The target is a portion of the DNA ligase from an Erysipelotrichaceae bacterium, an enzyme that seals breaks in the DNA backbone. The site is a largely helical surface with adjoining loops, where hydrophobic side chains lie among polar and charged ones. The structures and binding outcomes that follow all come from computation, and none has been measured.

Target sequence: MNLDGWQAKSIDNLLSAIESSKNNSMERLLFGLGIKEVGEKMAKILSKKFLNLDSLAKATMEDLLEISDVGPVVAESIFNWFRSEKNINTINTLRELGLNFIYKGQVSSAANSYFSGKTIVLTGTLTSMGRKEASELLENLGGKVTGSVSRSTDIVLAGSDAGSKLDKARELGIEVMDETTFLSLIK

The starting design, a helical minibinder of 64 residues: RSFEERLEILKTLIRIKFGDPPKTEEERKARKEEVDEIAKALKADGGEDDKEIAEELLKFFEEQ

Co-folded model of the target and the binder:
């Protein structure tokens, strides 16, 4: 790995020493960022709400203030932290180092029971998260995400503008789940 | 990356790795050994800046 301003061997030694930490759930990373007013408890609250760091980074003041444990001081601290170029550079470096940005705690017992052991195909566009985020959540819940609908497919998760994969699912009698149902299960 | 940016990344990684302050002296000693190994690796492979970063990292840990 070659990071700007760092010797490759020094980076490799560092990554080796912290390797186990790279797979920690999002709240450990968020706490480690050192955002004023965001301690361990608040980091977990935010991680459970937003499920990944990129979604938290895009949050508006209104989004943050809707959280009952978040007042104006905390919301402003979070909002401003993610609007600093220096802080975004830190985030980008952590991404290059391969740290996990996804919440890995239990999202829902029901979601785990529903998706564990299932083969899922994503199609169309989700409004709540990107395709990569959705795939990672489903895999964390024990599902297998594939690119093609087949007779072994258990669920097609269909966003807006779903195309031929949705048609194929209907032809094969495969369950079709909309985004609203998906979100209610992972809550 | 500047000296300060690299140091901040290392501090962040240490905070991510350890989380809350240690609850026992045994835990603190174990964490210190890990930080010492990171500092040793930086000194062994790095140039002058990496040696200074390693020393600042050790100071940061002592202040925790």
């Amino acid at each position: 790995m070659n990071l700007d301003g760092w010797q490759a061997k020094s980076i490799d030694n560092l990554l080796s020493a912290i390797e186990s930490s790279k797979n920690n759930s999002m709240e450990r990373l968020l706490f480690g960022l050192g955002i004023k007013e965001v301690g361990e408890k608040m980091a977990k609250i935010l991680s459970k709400k937003f499920l990944n760091l990129d979604s938290l980074a895009k949050a508006t003041m209104e989004d943050l203030l809707e959280i009952s444990d978040v007042g104006p001081v905390v919301a402003e601290s979070i909002f401003n932290w993610f609007r600093s170029e220096k802080n975004i550079n830190t985030i980008n470096t952590l991404r290059e180092l391969g740290l996990n940005f996804i919440y890995k705690g239990q999202v829902s017992s029901a979601a785990n029971s529903y998706f564990s052991g299932k083969t899922i195909v994503l199609t169309g566009t989700l409004t709540s998260m990107g395709r990569k985020e959705a795939s990672e959540l489903l895999e964390n819940l024990g599902g297998k995400v594939t690119g093609s609908v087949s007779r072994s497919t258990d669920i097609v998760l269909a966003g807006s503008d779903a195309g031929s994969k949705l048609d194929k699912a209907r032809e094969l009698g495969i369950e079709v789940m909309d985004e609203t149902t998906f979100l209610s299960l992972i809550k | 990356r500047s000296f300060e940016e690299r140091l901040e990344i290392l501090k962040t990684l240490i905070r991510i790795k350890f989380g809350d302050p240690p609850k026992t002296e045994e835990e603190r000693k174990a964490r210190k050994e890990e930080v010492d190994e990171i500092a040793k690796a930086l000194k062994a492979d790095g140039g002058e800046d990496d040696k200074e970063i390693a020393e600042e990292l050790l100071k940061f840990f002592e202040e925790q």

Helix 1 of the binder lays Ile9, Leu10, Thr12, Leu13 and Ile16 against target residues that include Trp6, Leu14, Ile18, Leu29, Leu94 and Leu99. Helix 2 runs past target Lys9, Ser10 and Asn13. Every mutation is in the binder and is made on the running best, initially the starting design.

The first design, Gly46Asn, leaves predicted binding essentially unchanged. This loop glycine only grazes target Ser10, and the asparagine finds no lasting partner, so it is not retained.

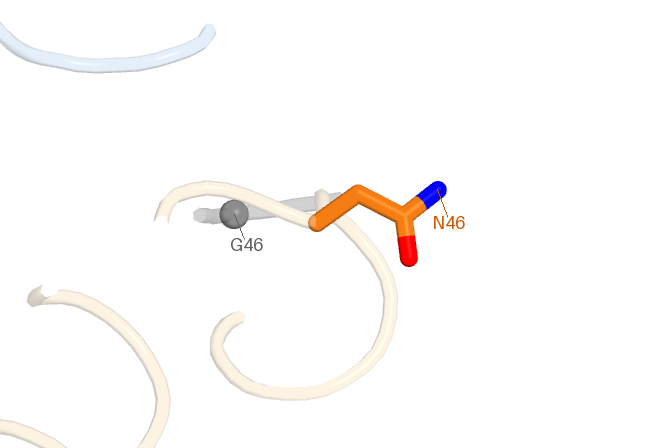
Gly46Asn, with the old binder laid onto the new pose and no target residue near enough to draw; close-ups show old side chains in gray, new ones in orange and target residues in blue. Each close-up shows one of several predicted models, with close polar atoms joined by dashes; a bond that most other predictions lack is treated as absent in the text.

Arg1Gln + Arg6His is predicted to be tolerated, without displacing the starting design. Gln1 gives up the arginine's contacts with target Asp4, Trp6 and Thr93. In helix 1, His6 trades a hydrogen bond to the backbone of target Gly5 for bonds to Trp6 and the Asp4 backbone, so losses and gains may cancel.

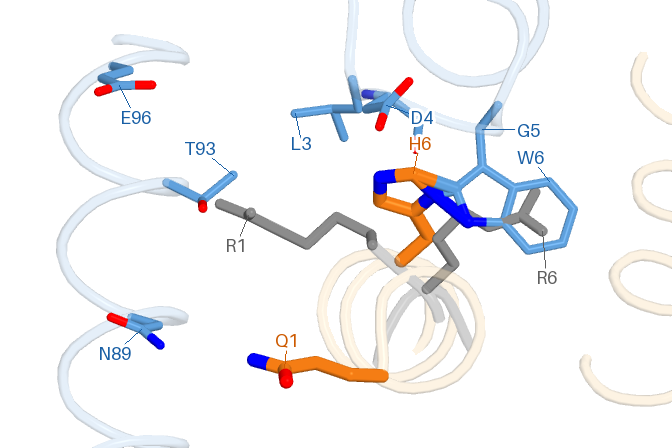
Arg1Gln + Arg6His near target Leu3, Asp4, Gly5, Trp6 and Thr93.

Ala41Glu, in helix 2, has a neutral predicted effect and is set aside. The glutamate adds a hydrogen bond to target Asn13, which the alanine merely touches, but the backbone bond between binder Arg1 and target Asp4 disappears.

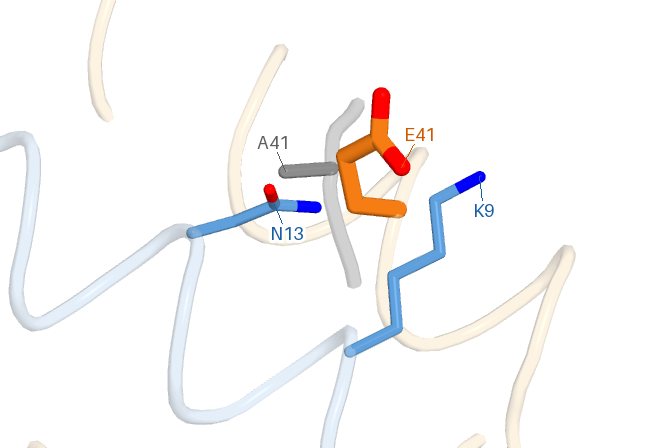
Ala41Glu beside target Lys9 and Asn13.

With Phe18Tyr + Gly19Lys the modelled interaction holds steady, and neither mutation is kept. Both original residues, at the end of helix 1, hardly reach the target. Tyr18 makes no persistent contact, while Lys19 meets target Arg28 and Phe31 and forms a salt bridge with Glu40. An exposed ion pair may gain little over solvation by water.

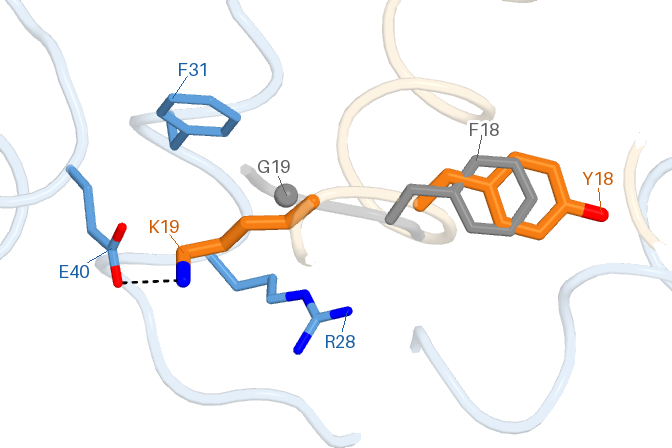
Phe18Tyr + Gly19Lys with target Arg28, Phe31 and Glu40.

Leu13Arg is predicted to be severely damaging and is discarded. The leucine sits among target Leu14, Ile18, Leu94 and Leu99, whereas the arginine design cannot be placed reliably on the target. The likely cause is a charge forced into a hydrocarbon pocket with nothing to neutralize it.

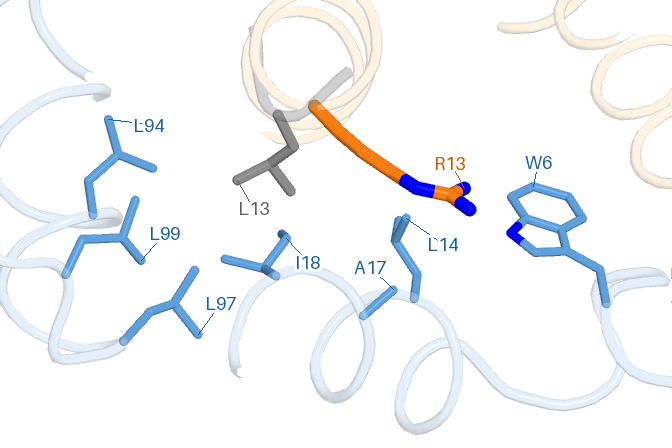
Leu13Arg amid target Leu14, Ile18, Leu94 and Leu99.

Ile16Met makes the modelled interaction stronger and becomes the running best. Methionine preserves the isoleucine's packing against target Arg28, Leu29 and Leu99 and its backbone hydrogen bond to Arg28, and also reaches Ser21. A longer, unbranched nonpolar chain probably fits this recess more closely. Nearby, the backbone of binder Asp20 gains a hydrogen bond to target Glu40.

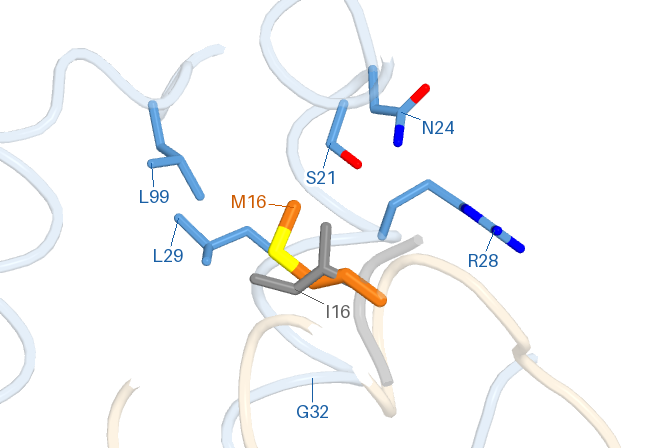
Ile16Met with target Ser21, Arg28, Leu29 and Leu99.

Arg1Lys makes no appreciable difference to predicted binding and is not adopted. Lysine still hydrogen bonds to target Thr93 but loses the arginine's contacts with Asp4 and its salt bridge to Glu96. These terminal interactions appear to count for little.

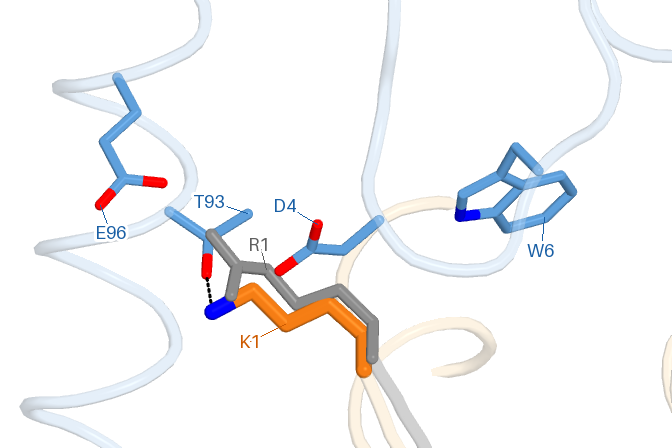
Arg1Lys near target Asp4, Thr93 and Glu96.

Met16Glu gives a far poorer predicted binder, so methionine stays. No trustworthy complex emerges for the glutamate. Although target Arg28 offers an opposite charge nearby, the position also faces Leu29 and Leu99, which presumably accommodate isoleucine or methionine much more readily than a carboxylate stripped of water.

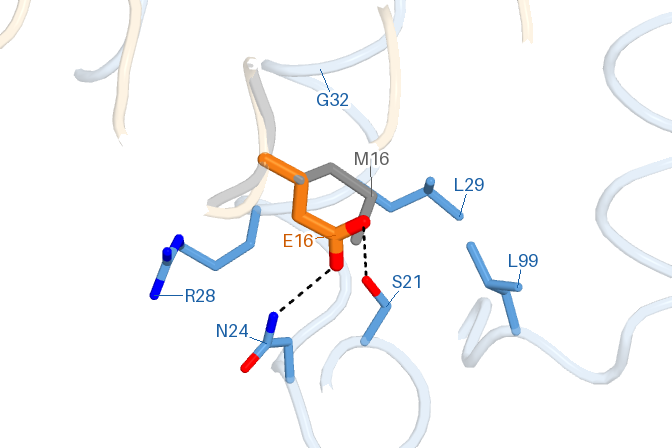
Met16Glu with target Ser21, Arg28, Leu29 and Leu99.

Leu10Trp is predicted to improve binding and joins Met16 in the running best. Here the leucine touches only target Leu14, while the indole spreads across Trp6, Ser10, Ile11 and Leu14. The broad ring plausibly fills space left open beside helix 1, and binder Leu13 also picks up contacts with target Ile11 and Leu15.

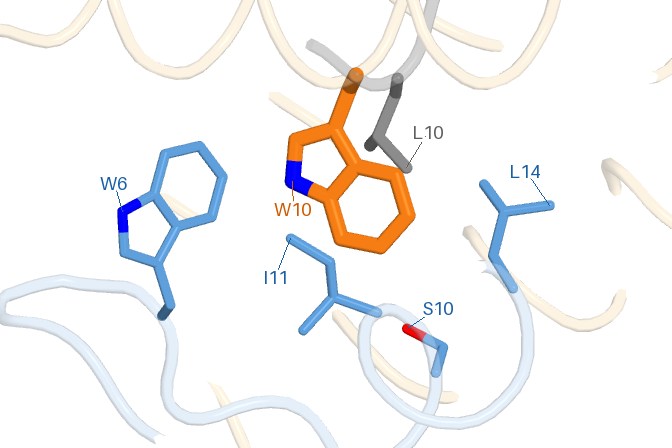
Leu10Trp against target Trp6, Ser10, Ile11 and Leu14.

Under Ile38Val + Leu42Trp the modelled interaction gets much weaker, and the pair is dropped. These helix 2 residues only skim the target beforehand, and neither replacement holds a contact. However, binder Trp10 and Leu13 both lose target Ile11, and Trp10 also loses Ser10. Altered packing within the binder may have shifted helix 1, though neither mutation can be singled out.

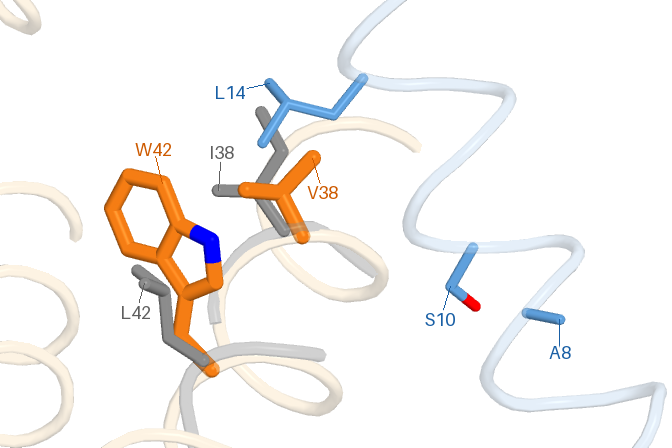
Ile38Val + Leu42Trp near target Ala8, Ser10 and Leu14.

The predicted effect of Ile9Phe + Leu42Pro is strongly negative, and the running best stands. Ile9 nestles against target Trp6, Thr90, Thr93 and Leu94, and Leu42 scarcely meets Ser10, but the mutant has no dependable bound arrangement. Phenylalanine could crowd the first site, and proline could break helix 2. Either or both may be responsible.

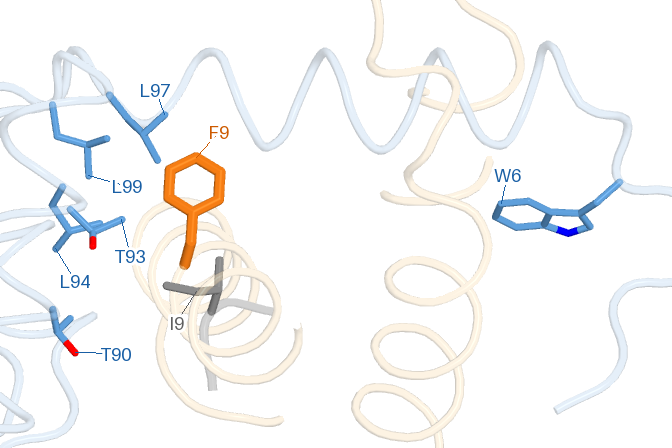
Ile9Phe with target Trp6, Thr90, Thr93 and Leu94.

Glu5His + Asp20Glu is predicted to be advantageous, and both mutations are carried forward. Where Glu5 only brushes target Asn89, histidine rests against it and hydrogen bonds to Thr93. In the loop after helix 1, Glu20 retains the aspartate's contacts with target Glu40, reaches Phe31 and adds a hydrogen bond to the Glu40 backbone. Its extra length may help despite the continued closeness of like charges, but the two mutations' contributions cannot be separated.

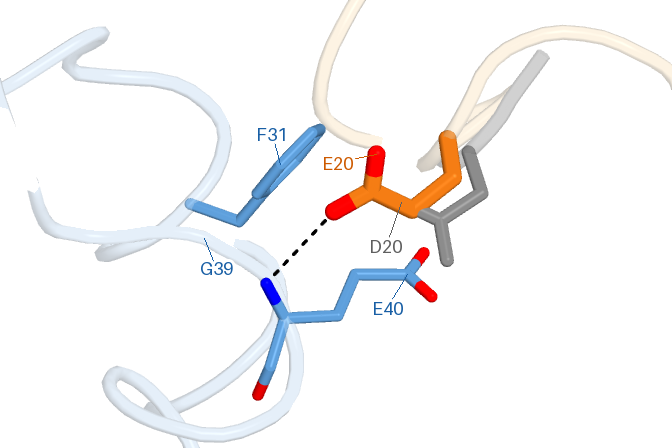
Asp20Glu beside target Phe31, Gly39 and Glu40.

Lys17Met is about as good a predicted binder as the running best, which keeps its lysine. Methionine adds contact with target Leu14, and the hydrogen bonds to target Asn23 and Arg28 persist. These come from the binder's backbone, which may explain the indifference to the exchange.

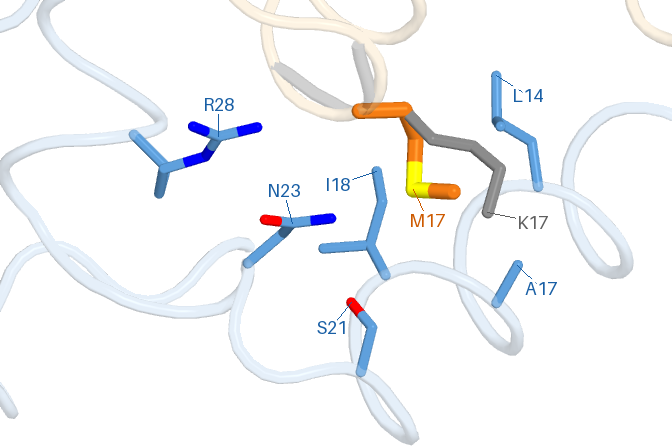
Lys17Met with target Leu14, Asn23 and Arg28.

Asp45Thr + Gly47Leu yields a better predicted binder and becomes the running best. At the end of helix 2, Thr45 keeps the aspartate's contact with target Lys9 and adds a backbone hydrogen bond to it. Leu47 leans against target Gln7, where the loop glycine had no stable contact. The backbone of binder Ala41 also bonds to target Asn13, suggesting that this edge seats more closely, although the gain belongs to the pair.

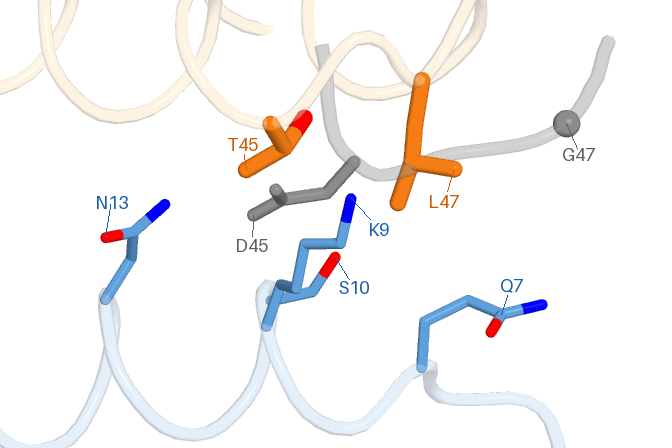
Asp45Thr + Gly47Leu with target Gln7, Lys9, Ser10 and Asn13.

Ala41Gly is predicted to be tolerated but brings no gain, so alanine remains. Glycine loses the backbone hydrogen bond to target Asn13, while binder Thr45 moves into contact with that residue. Together with the glutamate result, this suggests a permissive position.

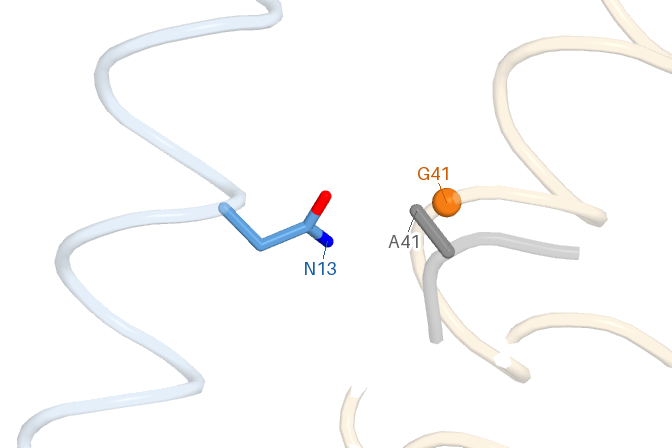
Ala41Gly beside target Asn13.

The best design overall combines Glu5His + Leu10Trp + Ile16Met + Asp20Glu + Asp45Thr + Gly47Leu. It is a far better predicted binder than the starting design, and its interface is modelled with confidence.

Final sequence: RSFEHRLEIWKTLIRMKFGEPPKTEEERKARKEEVDEIAKALKATGLEDDKEIAEELLKFFEEQ

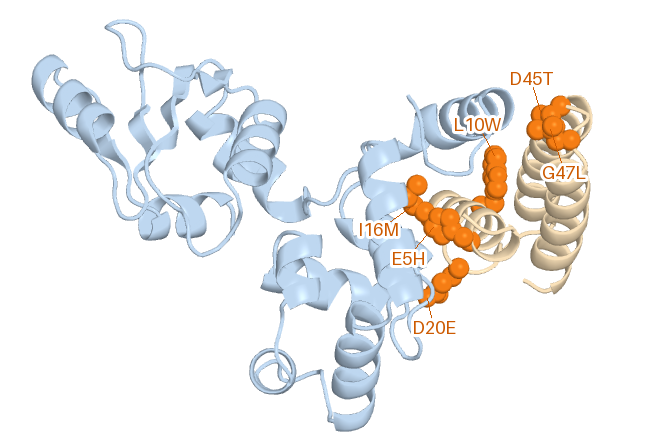
The final complex, with the target in pale blue, the binder in pale orange and side chains that differ from the start as orange spheres.

For this target, the predictions favor a hydrophobic face on helix 1, carried by binder positions 9, 10, 12, 13 and 16. Position 10 benefits from a large aromatic, which in the final model has shifted to cover target Asn13, Leu14 and Ala17. Position 13 suits leucine, next to target Ile18, and position 16 suits a flexible nonpolar chain against Ser21, Arg28 and Leu29. Ile9 and Thr12 extend this face over target Leu94.

Around that core, the predictions favor a rim of hydrogen bonds and modest packing: binder His5 at target Asn89 and Thr93, binder Glu20 at Phe31 and Glu40, and binder Thr45 and Leu47 at Lys9 and Gln7, each supported only as part of a pair. Positions 1, 17, 41 and 46 accept the substitutions tried, and an added peripheral hydrogen bond or salt bridge does not by itself ensure stronger predicted binding. The clearest things to avoid are arginine at position 13 and glutamate at position 16, both charges on the buried face. Tryptophan or proline at 42, valine at 38 and phenylalanine at 9 also call for caution, although each is tested only alongside another mutation.